# Mutating a nanobody against YgiN

The target is the putative quinol monooxygenase YgiN from Pseudomonadota.

Target sequence: MIHVVAIITTEAGKRAEVLEAFAKIVPLVHAESGCIEYQPVTDADGAGSNQTPLGPDTFIVAEKWASMDELKAHSASDHMAEYARTVKGLIAGRKVHILN

Starting nanobody, numbered sequentially along the chain: EVQLLESGGGEVQPGGSLRLSCAASGFTSRLPIMSWYRQAPGKQREWVSVIYYDGLILYAESVKGRFTISRDNAKNTLYLQMSSLRAEDTAVYYCAKFQLDSRAQLRTYWGQGTLVTVKP

Computed backbone of the complex, before any changes:
Amino acid sequence: MIHVVAIITTEAGKRAEVLEAFAKIVPLVHAESGCIEYQPVTDADGAGSNQTPLGPDTFIVAEKWASMDELKAHSASDHMAEYARTVKGLIAGRKVHILN
Amino acid sequence: EVQLLESGGGEVQPGGSLRLSCAASGFTSRLPIMSWYRQAPGKQREWVSVIYYDGLILYAESVKGRFTISRDNAKNTLYLQMSSLRAEDTAVYYCAKFQLDSRAQLRTYWGQGTLVTVKP
């Protein structure tokens, strides 16, 4: 089981546009071999003082993959390459934590 | 709260047909992306079909020409018409809805599934 936390920071005011493009590839990622979880998330309502906010220009992709090889195949997929091209210039930063 | 409820599953002979429905309730976006998935026993979940908010439709190669996805916006319902069913189509079928909410946050909703059994 491979856990991934991808932290995506967009250019100011661009999160909705990026998430719309991202939503289009989510069904295709769910069909990939080894995809157990692939879910973009943002700040929850109602968490109170326990929450460290991500803020309006950040979202996280919470992922689970059956193996490292399948995660590597995901990163090389055509739909991920097309997504990256679509959002080029809209991403200010990206931090990826690959965990187990 | 958005809820998805699949129905229409059952047992069918090879070559038969079934129509699956997915009724959505709760808050609704004007621009949903809706999909069908399936999971056979002991196998990973497999994407079946998607209908995008702009009307684009895609099918998995294994079902192309046999399955038809559609939606009825007035009834807030997603359909999957399945024909020429084969034993390998036996699975629990799930609908999913992907939408941006009013705060531009992406939400994913899953139904509980409906079983389709194609008898050998």
């Amino acid at each position: 089981m491979i856990h991934v936390v991808a932290i995506i920071t967009t250019e100011a005011g661009k999160r909705a546009e990026v998430l719309e493009a991202f939503a289009k590839i989510v069904p295709l990622v769910h069909a990939e071999s080894g995809c157990i979880e692939y879910q973009p998330v943002t700040d929850a309502d109602g968490a109170g003082s326990n929450q460290t906010p991500l803020g309006p220009d950040t979202f996280i992709v919470a992922e689970k993959w059956a193996s490292m090889d399948e995660l590597k195949a995901h990163s090389a997929s055509d739909h991920m390459a097309e997504y990256a091209r679509t959002v080029k210039g809209l991403i200010a930063g990206r931090k990826v934590h690959i965990l187990n | 709260e958005v809820q998805l409820l699949e129905s229409g599953g059952g047992e069918v002979q090879p070559g038969g047909s079934l129509r699956l429905s997915c009724a959505a309730s709760g808050f609704t976006s004007r621009l949903p992306i809706m999909s069908w998935y399936r999971q056979a026993p002991g196998k990973q979940r497999e994407w079946v079909s998607v209908i995008y908010y702009d009307g684009l439709i895609l099918y998995a190669e294994s079902v192309k020409g046999r399955f038809t996805i559609s939606r009825d916006n007035a009834k807030n319902t997603l359909y999957l018409q399945m024909s020429s069913l084969r034993a390998e189509d036996t699975a629990v079928y799930y609908c999913a809805k992907f939408q941006l909410d009013s705060r531009a946050q992406l939400r994913t909703y899953w139904g509980q599934g409906t079983l389709v059994t194609v008898k050998p």

All structures and binding effects described here were computed, and none was measured.

1. The Q105N mutant was predicted to bind about as strongly as the starting design. In CDR3, Q105 had hydrogen-bonded to the target's T42 and D43 backbone. The shorter asparagine still touched T42 but bonded to target R15 instead. Gains and losses here and elsewhere apparently balanced, and Q105 stayed.

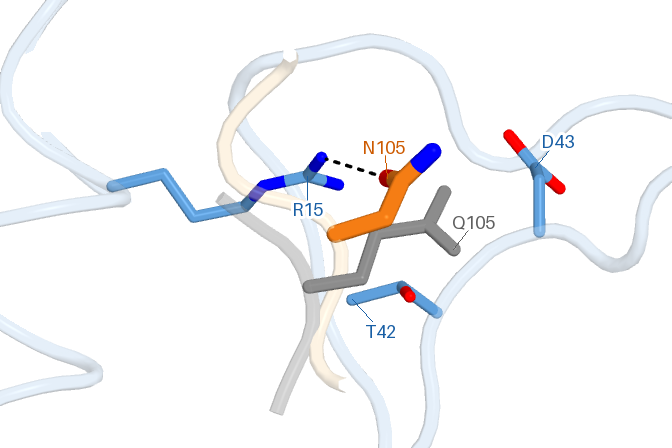
Q105N, with the old side chain in gray, the new one in orange and target residues R15, T42 and D43 in blue. Dashes in these pictures mark polar contacts in a single prediction; the text follows the consensus of the predictions, so the two can differ.

2. Engineering S35I into the binder made it a looser partner in the prediction. S35, in CDR1, had only grazed the target's P27. The mutant could not be placed reliably on the target, so a lack of room for isoleucine is only a possible explanation. Serine was retained.

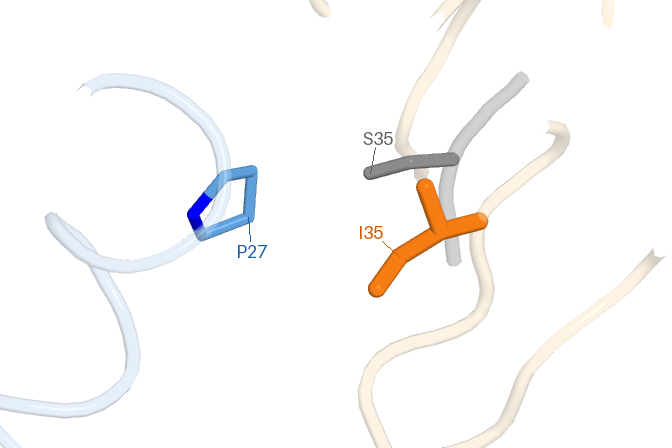
S35I beside target residue P27.

3. With Q105R, the binder's modelled hold on the target tightened. Arginine gave up glutamine's hydrogen bonds, still rested against target T42 and formed a salt bridge with target D45. The backbones of binder R103 and A104 also gained hydrogen bonds to target R15, while binder Y53 lost its bond to target E20. A long, positive side chain probably suited the acidic loop. This became the best design so far.

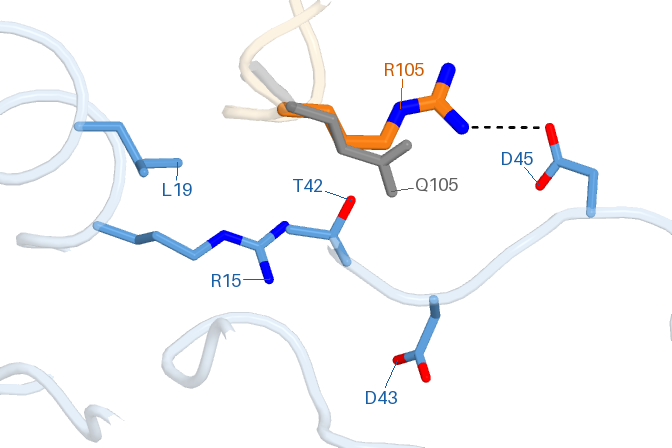
Q105R with target residues R15, T42, D43 and D45.

4. With L100V added, predicted binding came out stronger again. Leucine at this CDR3 position had touched A16 and L19 on a target helix, and valine touched both plus E20. Its compact, branched shape may have sat better against the helix. Q105R/L100V was carried forward.

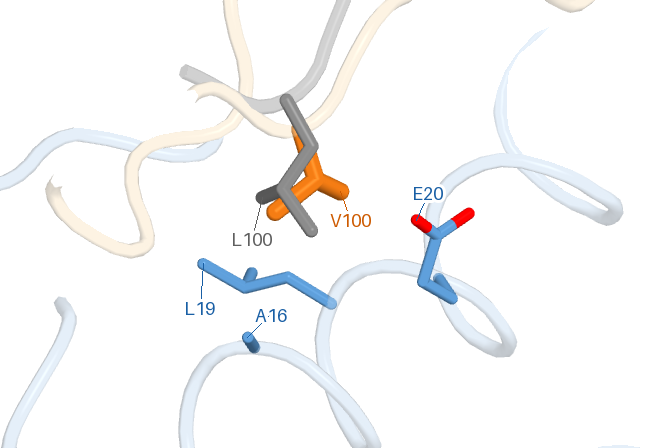
L100V against target residues A16, L19 and E20.

5. Carrying L106I, the binder was expected to attach less firmly than the best design so far. L106, in CDR3, had nestled against the target's L19, A23 and P40. Isoleucine exchanged A23 for V41 and made a backbone hydrogen bond to target T42, while binder R103 lost its bond to target R15. New contacts from binder R105 and T108 apparently did not compensate, and leucine stayed.

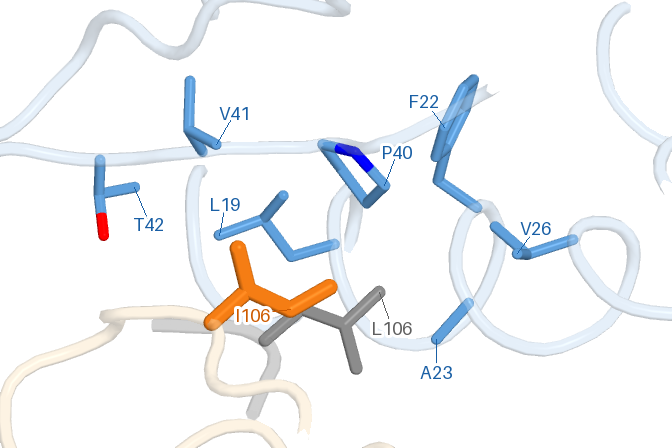
L106I among target residues L19, A23, P40, V41 and T42.

6. When L106D was made, computed binding was far poorer. No dependable structure of the complex emerged, but leucine had occupied a nonpolar patch on the target, where burying a charged aspartate would probably be costly. The mutation was dropped.

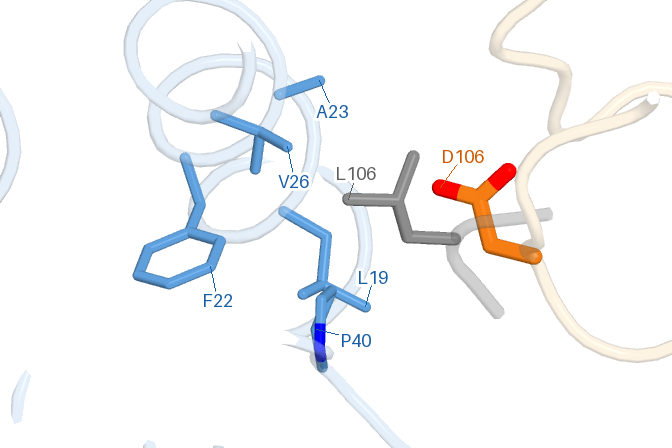
L106D laid onto the earlier design's pose, with target residues L19, A23 and P40.

7. The L106G mutant was predicted to bind far less strongly than the best design so far. Glycine made a backbone hydrogen bond to target T42 but had no side chain to cover L19, A23 and P40. Binder F98 shifted from target V26 and P27 to A23 and P40, seemingly filling one gap by opening another. Leucine was kept.

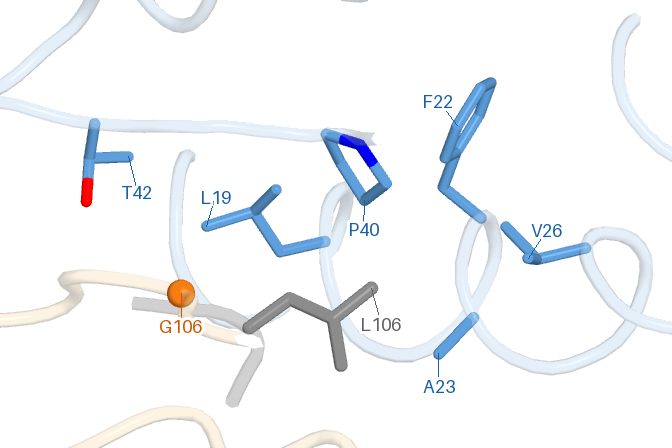
L106G with target residues L19, A23, V26, P40 and T42.

8. Introducing R105F gave the target a much looser predicted partner. Phenylalanine leaned on target R15 but could not reproduce arginine's salt bridge to target D45. Binder R107 picked up a bridge to D45, while binder R103 lost its backbone bond to R15. The substitute bridge apparently did not make up for these losses, and R105 remained.

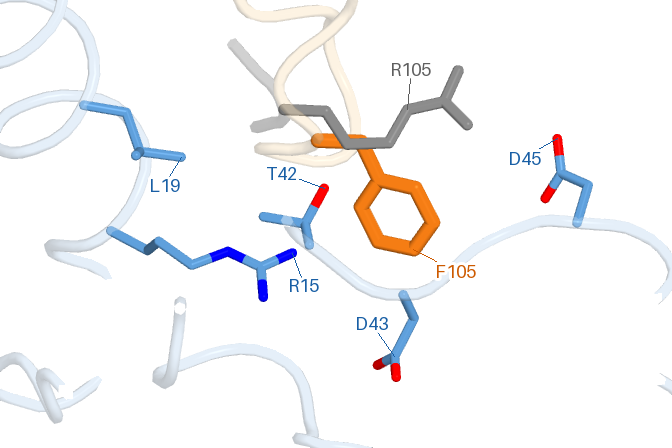
R105F near target residues R15, T42 and D45.

9. With A104E, the modelled hold loosened sharply. In CDR3, alanine had touched target R15 and A16 and bonded to R15 through its backbone. Glutamate kept the A16 contact and formed a salt bridge with R15, but binder residues 103 and 104 both lost their backbone bonds to it. The close approach allowed by alanine may have mattered more than the charge pair, and A104 stayed.

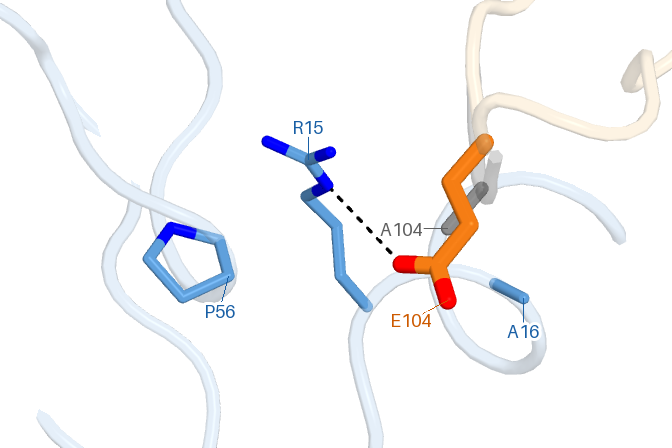
A104E with target residues R15, A16 and P56.

10. With V100M, computed binding came out weaker than for the best design so far. Methionine touched the same target residues as valine (A16, L19 and E20). Binder R105 and T108 gained contacts, but A104 no longer rested on target R15. As with leucine, a longer side chain seemed to fit less well, so valine was kept.

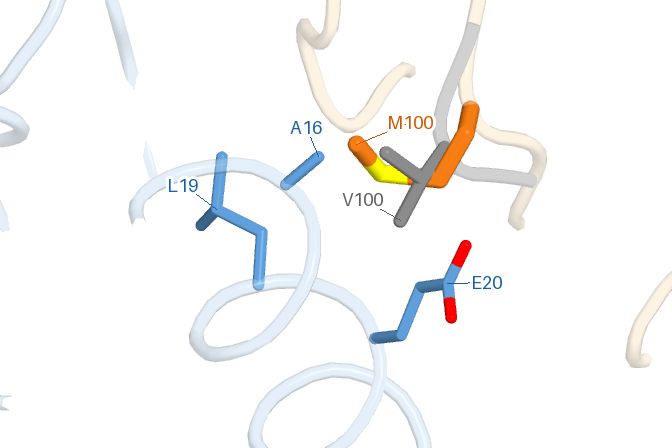
V100M against target residues A16, L19 and E20.

11. Carrying Y53N, the binder was predicted to attach more firmly. Tyrosine at this CDR2 position had lain against target K24, whereas asparagine scarcely reached it. Nothing was gained elsewhere, so the contacts did not explain the improvement. Q105R/L100V/Y53N became the best design so far.

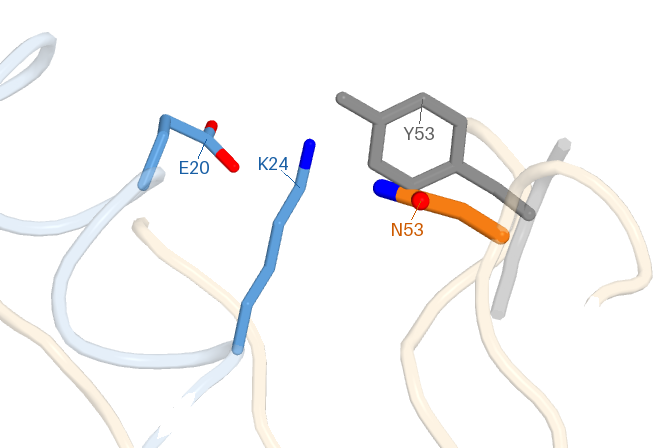
Y53N beside target residues E20 and K24.

12. Once V50I was made, predicted binding was poorer. Both side chains at this CDR2 position touched target P27, but in the mutant binder F98 lost contact with target V26. The extra carbon may have disturbed the neighbouring packing. Valine was retained.

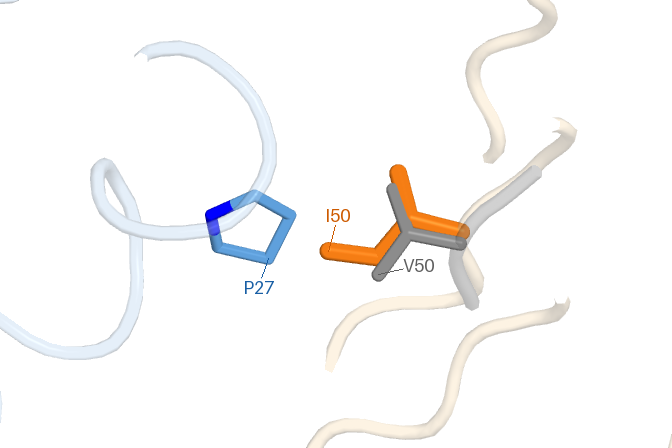
V50I against target residue P27.

13. The Y52E mutant appeared in the prediction to bind far less strongly than the best design so far. Y52, in CDR2, had lain along target K24 and hydrogen-bonded to its backbone. Glutamate still touched the lysine but lost that bond and formed no salt bridge, despite the opposite charges. Tyrosine's ring, its hydroxyl or both probably mattered, and it stayed.

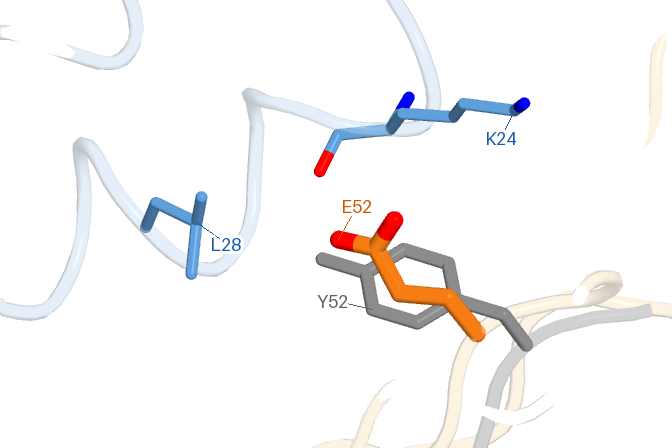
Y52E with target residues K24 and L28.

14. Engineered into the design that now included Y53N, L106I made a much looser predicted partner. As before, isoleucine left target A23 for V41 and a backbone bond to T42, and binder R103 lost its bond to target R15. The repeat suggested that where a side chain branches can matter even between isomers. The mutation was again set aside.

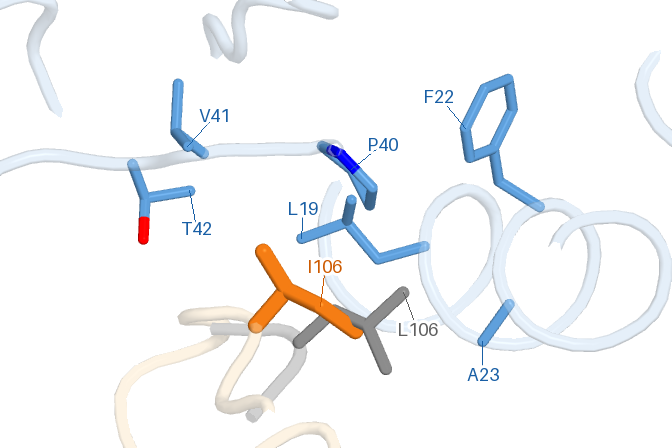
L106I with target residues L19, F22, A23, P40, V41 and T42.

15. With F98W, the computed hold loosened greatly. Tryptophan at this CDR3 position met target V26 and P27, just as phenylalanine had. The contacts offered no explanation, although the larger double ring may have been hard to accommodate. F98 remained.

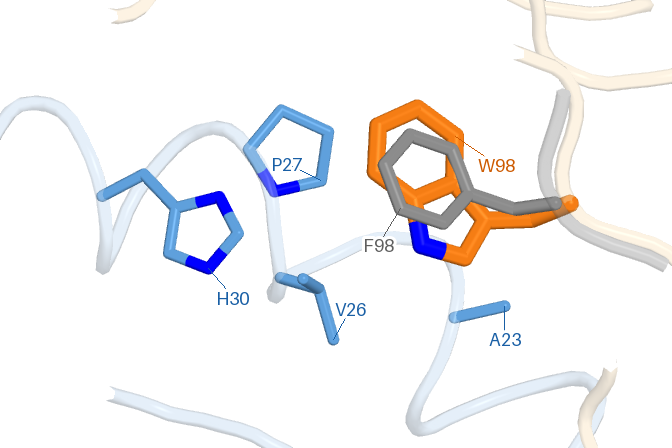
F98W among target residues A23, V26, P27 and H30.

16. With V50T, predicted binding came out about equal to that of the best design so far. Threonine, which resembles valine in size and branching, preserved the contact with target P27. Together with V50I, this suggested that size mattered more here than a wholly nonpolar surface. The mutation was not carried forward.

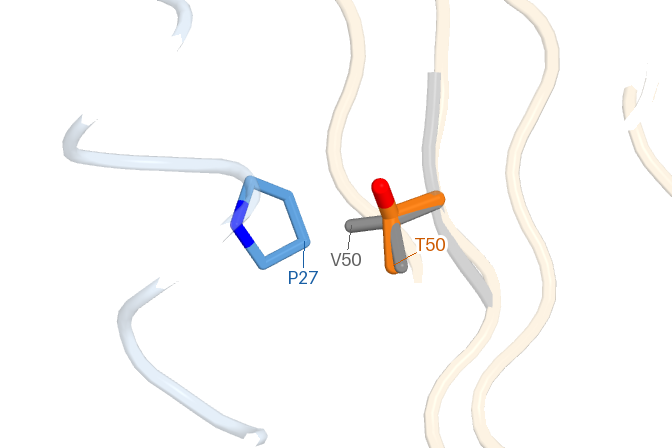
V50T against target residue P27.

17. Carrying R103L, the binder was expected to attach with about equal firmness. This CDR3 residue lost its salt bridge to target D45 but kept its backbone hydrogen bond to target R15. The charge may have been dispensable because binder R105 also paired with D45. With no clear gain, R103 was left in place.

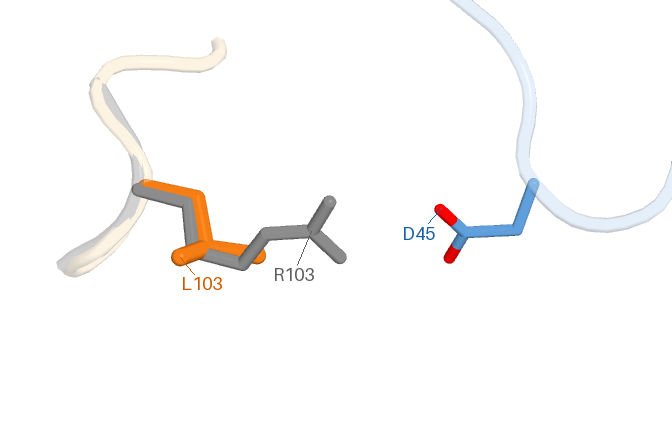
R103L near target residue D45.

18. When F98Y was made, modelled binding was poorer. Tyrosine kept phenylalanine's contacts with target V26 and P27, while binder L58 lost touch with target L28. The added hydroxyl gained no hydrogen bond to the target and may have been unwelcome in these nonpolar surroundings. Phenylalanine stayed.

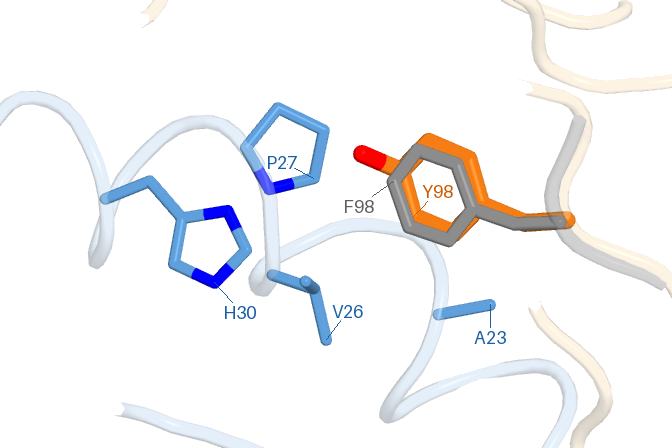
F98Y among target residues A23, V26, P27 and H30.

19. The L106V mutant was predicted to bind far less strongly than the best design so far. Valine lay against target P40, V41 and T42, with a backbone bond to T42, but lost leucine's contacts with L19 and A23. Binder F98 also lost target V26, and binder R103 its bond to target R15. Valine seemed too short to span strand and helix, and leucine was kept.

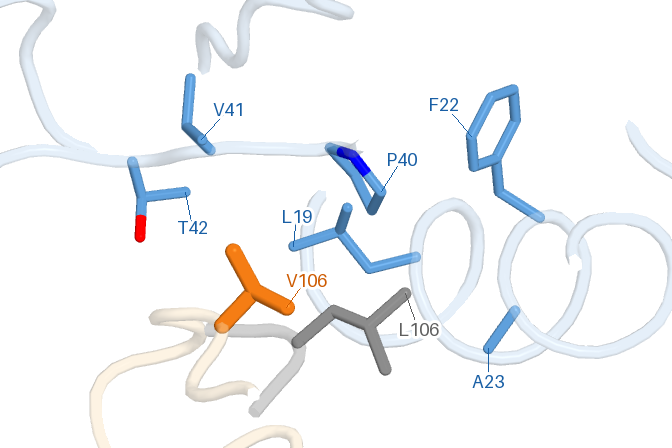
L106V with target residues L19, A23, P40, V41 and T42.

The best design overall carried Y53N/L100V/Q105R and was predicted to bind far better than the starting nanobody.

Final sequence: EVQLLESGGGEVQPGGSLRLSCAASGFTSRLPIMSWYRQAPGKQREWVSVIYNDGLILYAESVKGRFTISRDNAKNTLYLQMSSLRAEDTAVYYCAKFQVDSRARLRTYWGQGTLVTVKP

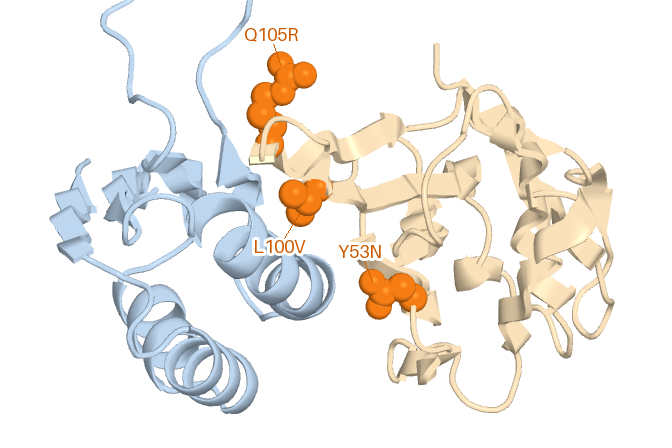
The whole final complex, with the target in pale blue, the binder in pale orange and the Y53N/L100V/Q105R side chains as orange spheres.

Against this target, the predictions favored closely fitted nonpolar side chains in CDR3. Binder L106 spanned target L19, A23 and P40, and every replacement tried fared worse. A plain phenyl ring at binder position 98 suited target V26 and P27, and a compact valine at 100 suited target A16, L19 and E20. Beside this patch, they favored arginine at binder position 105 to pair with target D45, and alanine at 104, with the loop's backbone bonded to target R15. Binder position 103 tolerated leucine in place of arginine.

In CDR2, the predictions favored tyrosine at 52 against target K24, asparagine over tyrosine at 53, and valine or threonine at 50 against target P27. They disfavored the bulkier residues tried at binder positions 35, 50, 98 and 100, phenylalanine at 105, and acidic residues at 52, 104 and 106, even where a positive target residue lay close by.